A lone tyrosine stands out on this site, the only aromatic residue on a helical surface otherwise made of aliphatic, polar and charged side chains. It belongs to our target, a DUF3791 domain-containing protein from the FCB group, and the sequence shown may be just one domain.

Target: MTDASKQILKSAKCARVIACISDMFHVSLQEATDIYYESETADLIDDGVADLHCRSDKYLATEIWAEYTEKTRSEN

Starting binder, an 84-residue minibinder: GEDFDIEELVKRVVEELKEKEGIEDPWSEEEVIELAAAGKVMLEVLRRKGMHPTEEEFFELIYKQFKYMARKRQRRRRRERESQ

This is the structural model for those sequences.
Amino acid sequence: MTDASKQILKSAKCARVIACISDMFHVSLQEATDIYYESETADLIDDGVADLHCRSDKYLATEIWAEYTEKTRSEN
Amino acid sequence: GEDFDIEELVKRVVEELKEKEGIEDPWSEEEVIELAAAGKVMLEVLRRKGMHPTEEEFFELIYKQFKYMARKRQRRRRRERESQ
């Protein structure tokens, strides 16, 4: 599989997960994008660690949101 | 309906990344075409989920994605130089 094909699949998955964050947790698309890329989970998905890239969009959105809320609570 | 010129928007993102983020490793012409294809897929995904970003909103989304890609690419290359 070419690098270009892999990136297109990753971009599609990324967009789906970001959309799930926005919809499930009622944040703007821009906020969901920031939350996604500030997460450590996004790196793991991109690298395919523990088959995370194969998990459902809703599962991953939930994991990323939990990470975000934990960081926010720790900083306050 | 908003019909974005995705190719032009991607080119603007690439140029802004070079100017604002100081990215040393510009994408080739072929790679920019591939980035445009990825952007089109992302917009299609969002629209299928009932989301209708403005051009500005979509610009910000792909800017952040391409920035992430570029920085991850730079980190990989830096590690390779240090291991030699």
């Amino acid at each position: 599989m070419t690098d270009a094909s892999k990136q297109i699949l990753k971009s599609a998955k990324c967009a789906r997960v970001i959309a799930c964050i926005s919809d499930m947790f009622h944040v703007s698309l821009q906020e969901a994008t920031d939350i996604y890329y500030e997460s450590e989970t996004a790196d793991l998905i991109d690298d395919g660690v523990a088959d995370l890239h194969c998990r459902s969009d809703k599962y991953l959105a939930t994991e990323i949101w939990a990470e975000y809320t934990e960081k926010t609570r720790s900083e306050n | 309906g908003e019909d974005f010129d995705i190719e032009e928007l991607v080119k603007r993102v690439v140029e802004e990344l070079k100017e604002k983020e100081g990215i040393e490793d510009p994408w080739s012409e072929e790679e920019v075409i591939e980035l445009a294809a990825a952007g089109k897929v992302m917009l299609e995904v969002l629209r299928r989920k009932g989301m209708h970003p403005t051009e500005e909103e979509f610009f910000e989304l792909i800017y952040k994605q391409f920035k992430y890609m570029a920085r991850k690419r730079q980190r990989r290359r830096r590690r390779e130089r240090e291991s030699q």

Every structure and binding outcome here comes from computation, not from experiment.

The binder's second helix lies along target residues A4, I8, S11, A12, A15, R16 and A19. Its third helix crosses the target's tyrosine, Y37, and reaches the acidic cluster of D43, D46 and D47. Each candidate carries mutations in the binder and is compared with the incumbent, the best design so far, which stays in place unless it is beaten.

We begin with A38Y+M42G, which is expected to hurt badly. Both sites are on helix 2. The small A38 only grazes target I8 and S11, whereas tyrosine presses against Q7 and S11 and makes a backbone hydrogen bond with the latter. Glycine gives up methionine's cover of target S11 and A15, and binder Q65 loses its hydrogen bond to S11. Crowding, lost packing and glycine's poor helix propensity could all contribute.

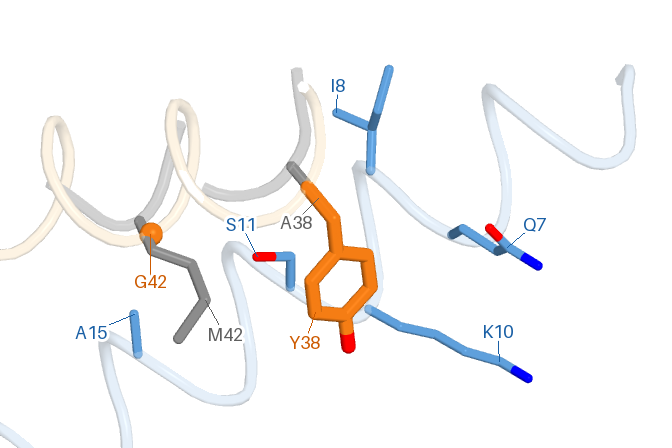
A38Y+M42G near target Q7, I8, S11 and A15, with old side chains in gray, new ones in orange and target residues in blue. Only one of the repeated predictions is pictured each time, with dashes for its possible hydrogen bonds; the description keeps to bonds found in a majority of the models.

A37Y+V45F is also expected to hurt a great deal. On helix 2, the new tyrosine makes fuller contact with target I8, while phenylalanine trades valine's contact with A12 for one with A19, keeping A15 and R16. Binder K49 leaves target R16, and binder Q65 again loses its bond to S11. Two large rings may be too much for closely fitted helices.

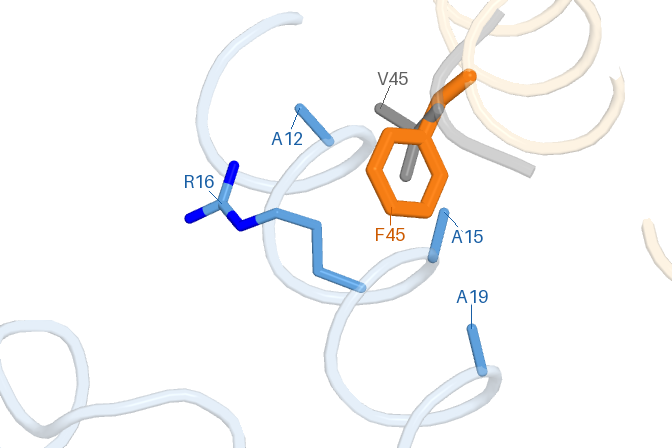
V45F with target A12, A15, R16 and A19.

With E34L+V41Y, the mutations are expected to hurt. Early in helix 2, leucine meets target I8 where glutamate met A4. Tyrosine keeps valine's contact with target A12 but loses I8, and binder V45 comes away from A12. A bulky ring facing an alanine could push the helices apart, though the two mutations cannot be judged separately.

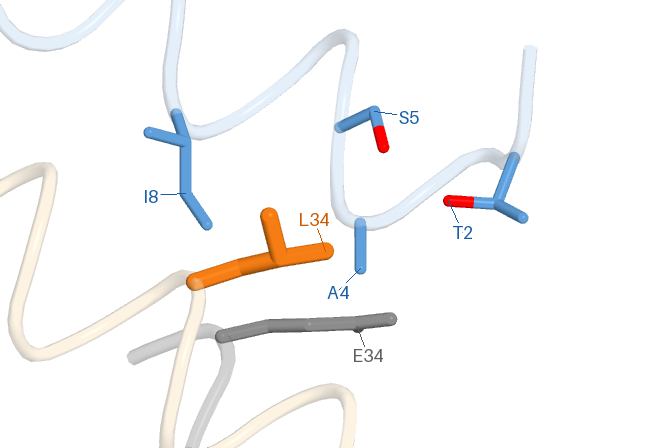
E34L with target A4, S5 and I8.

K72R should make little difference. On helix 3, lysine already forms salt bridges with target D46 and D47. Arginine adds one with D43, and binder Y68 gains hydrogen bonds to the backbone of target A42 and D43. Either positive side chain seems to serve, and the extra contacts bring no predicted advantage, so lysine stays.

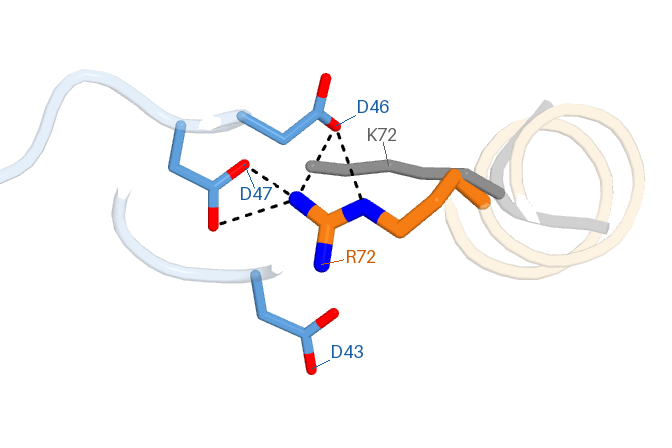
K72R with target D43, D46 and D47.

For V41L, the prediction is essentially unchanged. Valine touches target I8 and A12, and leucine only A12. This helix 2 position evidently accepts a slightly larger aliphatic group. Losing its I8 contact is therefore unlikely to explain the result of E34L+V41Y by itself.

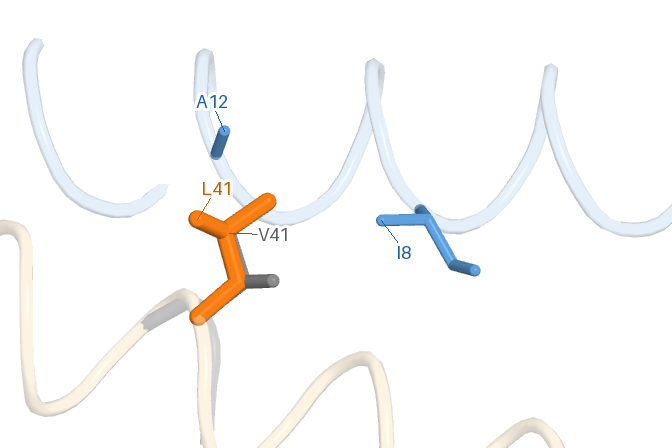
V41L with target I8 and A12.

The candidate A38Y+K72G is expected to hurt. This time the tyrosine lies against target Q7 and I8, and binder E34 loses touch with A4. Glycine abandons the salt bridges to target D46 and D47, although binder R76 picks up one with D46. Both candidates containing A38Y do poorly, but each also puts glycine in a helix, so tyrosine's share is uncertain.

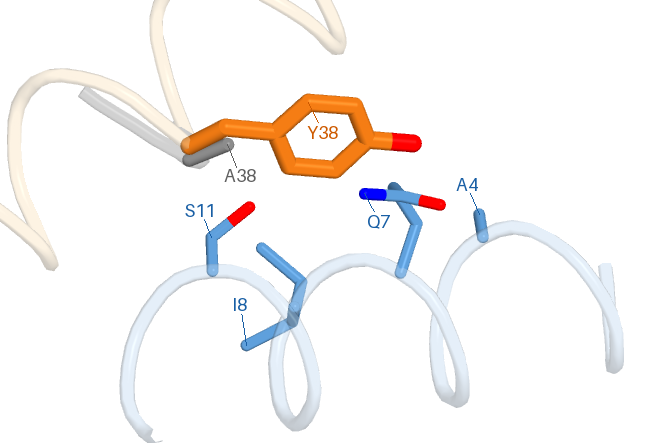
A38Y with target A4, Q7, I8 and S11.

Q65H is expected to help, and becomes the incumbent. Glutamine, in helix 3, hydrogen-bonds to target S11 and rests against Y37. Histidine hydrogen-bonds to both and fits against S11, C14 and Y37, while binder L61 gains contact with target T33. Its compact ring has two nitrogens, which plausibly lets it link two hydroxyl groups while filling the space between them.

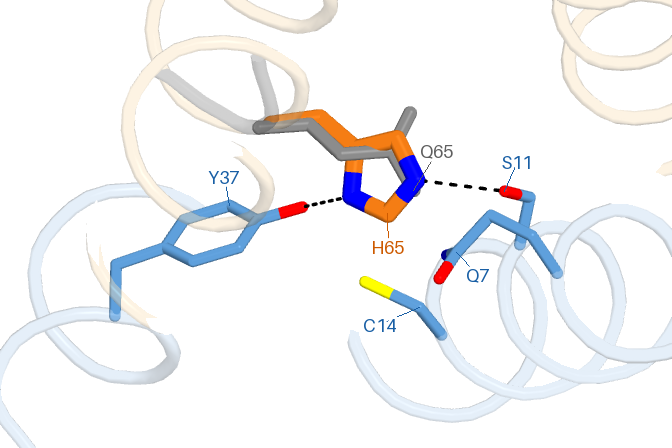
Q65H with target Q7, S11, C14 and Y37.

Next comes E34W+M42L, expected to hurt severely. Tryptophan keeps target A4 and adds I8, leucine touches S11 and A15 just as methionine does, and binder M51 loses target L29. These contacts hardly explain so large an effect. The bulky indole or the branched leucine may fit poorly on this face of helix 2.

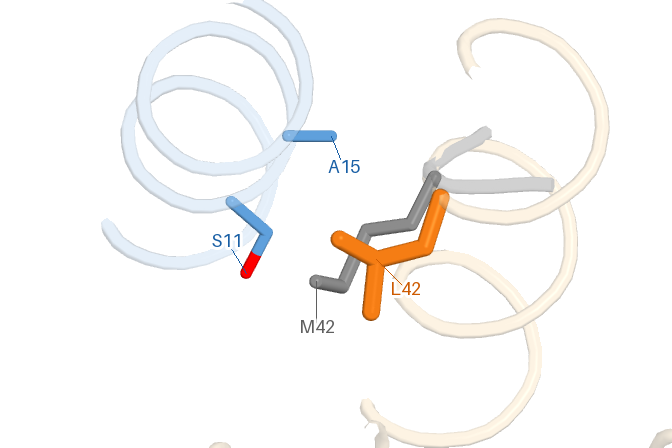
M42L with target S11 and A15.

Y68F+R77L is expected to help, and both helix 3 mutations join Q65H in the new incumbent. Tyrosine lies against target Y37, D43 and D46, with hydrogen bonds to D43 and the backbone of A42. Phenylalanine gives up those bonds but keeps the packing and extends it to A42. The ring may sit better without a hydroxyl to accommodate. Position 77 has no steady target contact either way, yet an indirect contribution remains possible.

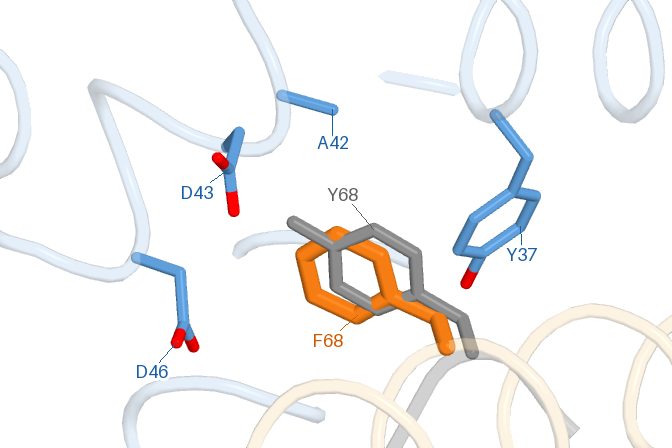
Y68F with target Y37, A42, D43 and D46.

A proline in helix 3, R75P, is expected to hurt. Arginine forms a salt bridge with target D43, whereas proline makes no lasting contact. Proline also lacks the backbone NH that a helix uses for hydrogen bonding, so the cost may reflect both the missing charge and a distorted helix.

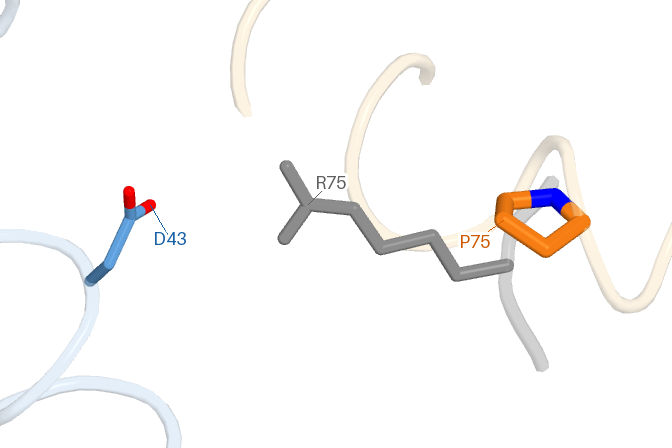
R75P with target D43.

We expect K64Y+H65R to hurt as well. Tyrosine keeps lysine's contacts with target T33 and Y37 but loses the salt bridge to D34. Arginine hydrogen-bonds to target Q7 and S11, touches K10 and pairs with D46, while giving up histidine's contacts with C14 and Y37. Those new polar partners may be a poor exchange for a snugly placed ring.

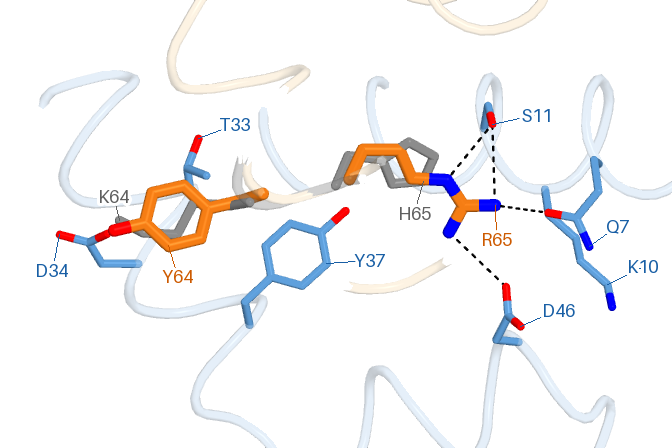
K64Y+H65R with target Q7, K10, S11, T33, D34, Y37 and D46.

L43Q+E60Q leaves predicted binding about where it is. Position 43, on helix 2, has no steady target contact with either side chain. On helix 3, E60 only brushes target Q30, and glutamine brushes Q30 and T33. Binder V41 and P53 gain contacts with target S11 and L29, respectively, without evident benefit. Both mutated sites appear peripheral.

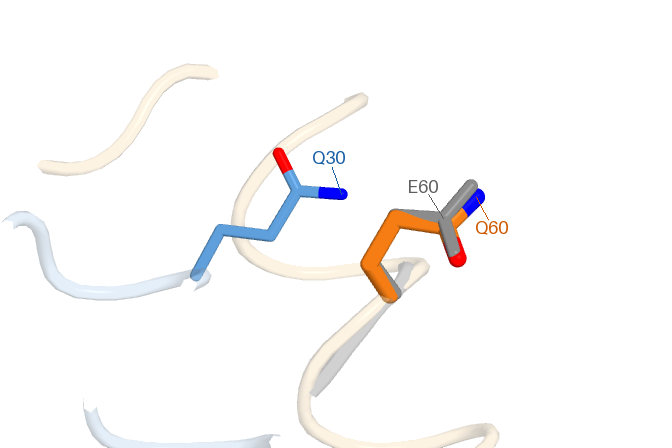
E60Q with target Q30.

Little change is expected from L61I. Leucine, on helix 3, touches target T33, and isoleucine adds L29. Binder P53 also reaches L29, and binder K72 gains a hydrogen bond to the backbone of target D43. Either hydrophobic isomer seems adequate, and the incumbent keeps its leucine.

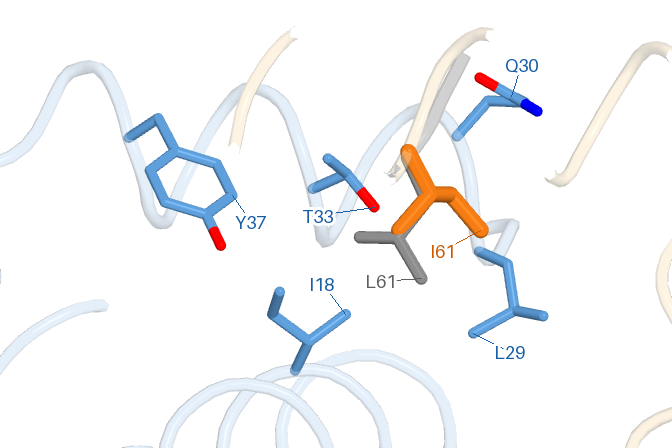
L61I with target L29, Q30, T33 and Y37.

On its own, H65D is expected to hurt. Aspartate retains the contact and hydrogen bond with target Y37, but loses S11 and C14. It is probably too short to span the gap, and its charge may be costly to bury. As a single mutation, it offers direct support for histidine here.

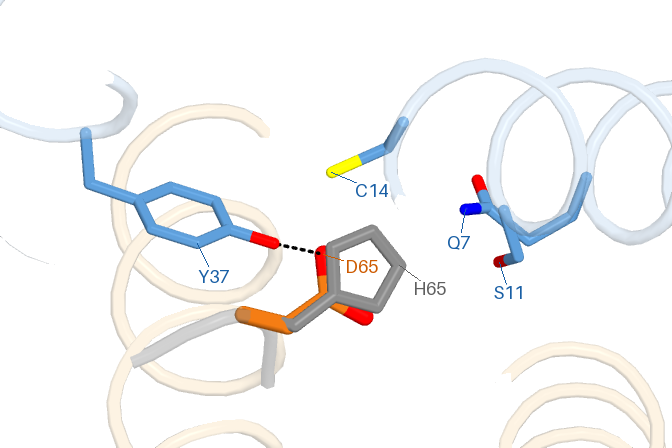
H65D with target Q7, S11, C14 and Y37.

H65Q+F68Y, which restores two starting residues, is expected to hurt substantially. Glutamine holds only a contact with target Y37, without either of histidine's hydrogen bonds. Tyrosine regains a bond to target D43 but loses A42. Binder L61 leaves target T33, and binder R75 loses its salt bridge to D43. Since R77L is still present, it seems unable to sustain the predicted gains alone.

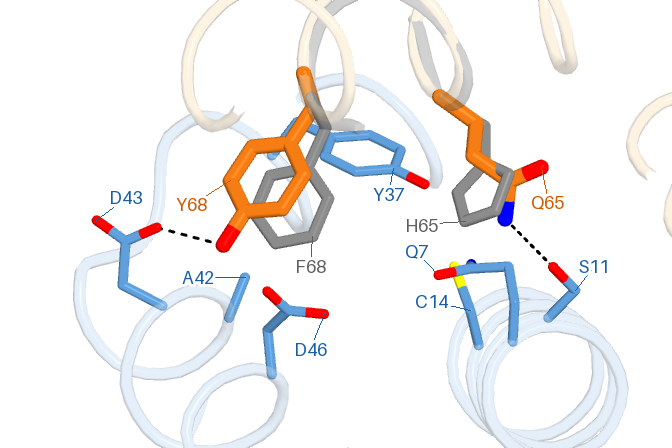
H65Q+F68Y with target S11, C14, Y37, A42, D43 and D46.

Two acidic substitutions, K49E+M69E, are expected to hurt. On helix 2, glutamate keeps lysine's contact with target A19 but loses R16, forming no salt bridge despite the opposite charge. On helix 3, methionine's contact with target Q7 gives way to a carboxylate near D46. Binder P53 gains target L29. Repulsion from D46 is a likely cost, though neither mutation is isolated.

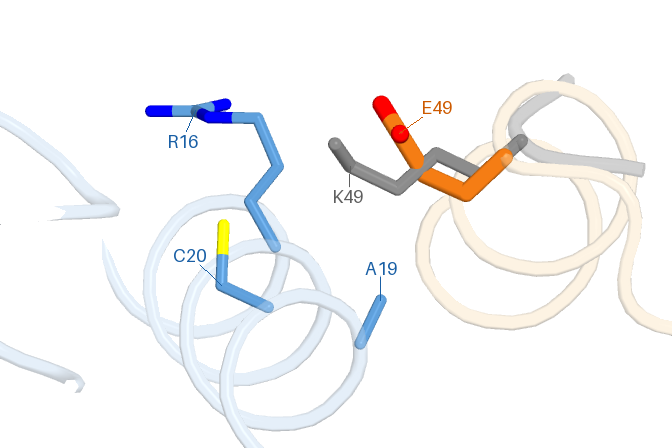
K49E with target R16, A19 and C20.

The pair M51I+K64L is predicted to be roughly neutral. In the loop between helices 2 and 3, isoleucine keeps methionine's contact with target A19 and drops L29. Leucine covers target T33 and Y37 as lysine does, without the salt bridge to D34. That bridge appears dispensable, so its loss is a weak explanation for the result of K64Y+H65R.

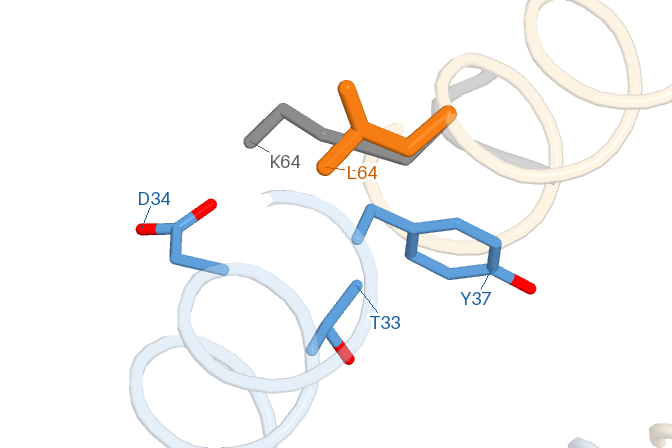
K64L with target T33, D34 and Y37.

M69L is expected neither to help nor to hurt. Both side chains lean against target Q7, which suggests that this helix 3 position accepts either medium-sized hydrophobic residue. The incumbent retains methionine.

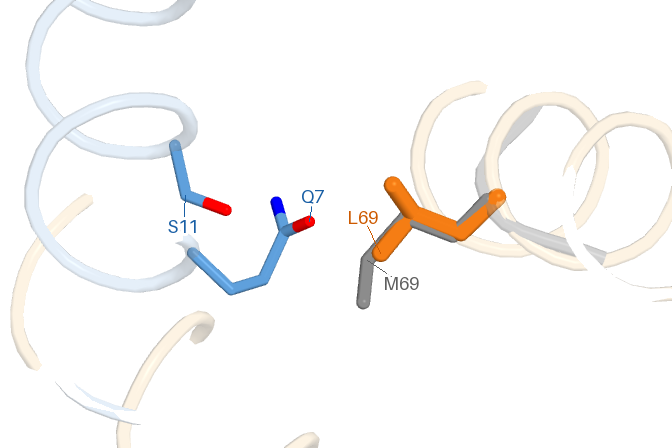
M69L with target Q7 and S11.

The best design overall carries Q65H+Y68F+R77L. It is predicted to bind far better than the starting binder, and its interface is modelled with confidence.

Final binder: GEDFDIEELVKRVVEELKEKEGIEDPWSEEEVIELAAAGKVMLEVLRRKGMHPTEEEFFELIYKHFKFMARKRQRRLRRERESQ

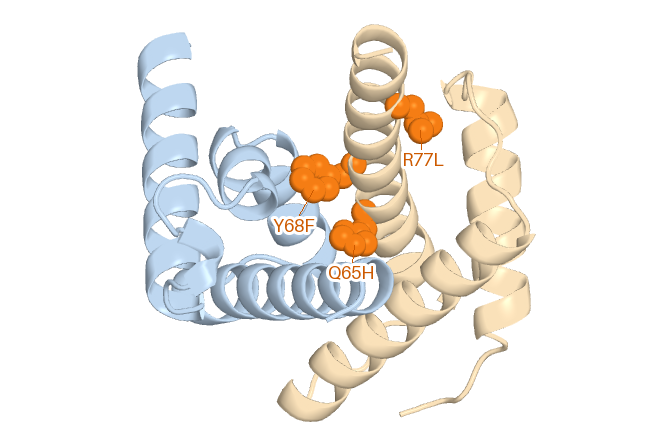
The final complex, with the target in pale blue, the binder in pale orange and side chains that differ from the start as orange spheres.

Around target Y37, the predictions favor two rings on helix 3. Histidine at binder position 65 has the clearest support: it links target S11 and Y37, touches C14, and outperforms glutamine and aspartate. Phenylalanine is favored at 68, against target Y37, A42, D43 and D46, though it is never tested alone. Nearby, binder positions 61, 64 and 69 seem mainly to need aliphatic surface, and leucine is acceptable at each.

At the target's acidic cluster, the predictions favor positive charge on an unbroken helix, with lysine or arginine at binder position 72 and arginine at 75. Proline at 75 is disfavored and, less certainly, so are glycine at 72 and glutamate at 69.

Along the target's alanine-rich helix, the predictions favor keeping the binder's modest side chains: alanine at 37 and 38, valine or leucine at 41, methionine at 42 and valine at 45. Every candidate that adds an aromatic ring to helix 2 fares worse, always alongside a second mutation, so extra bulk on this face is best avoided.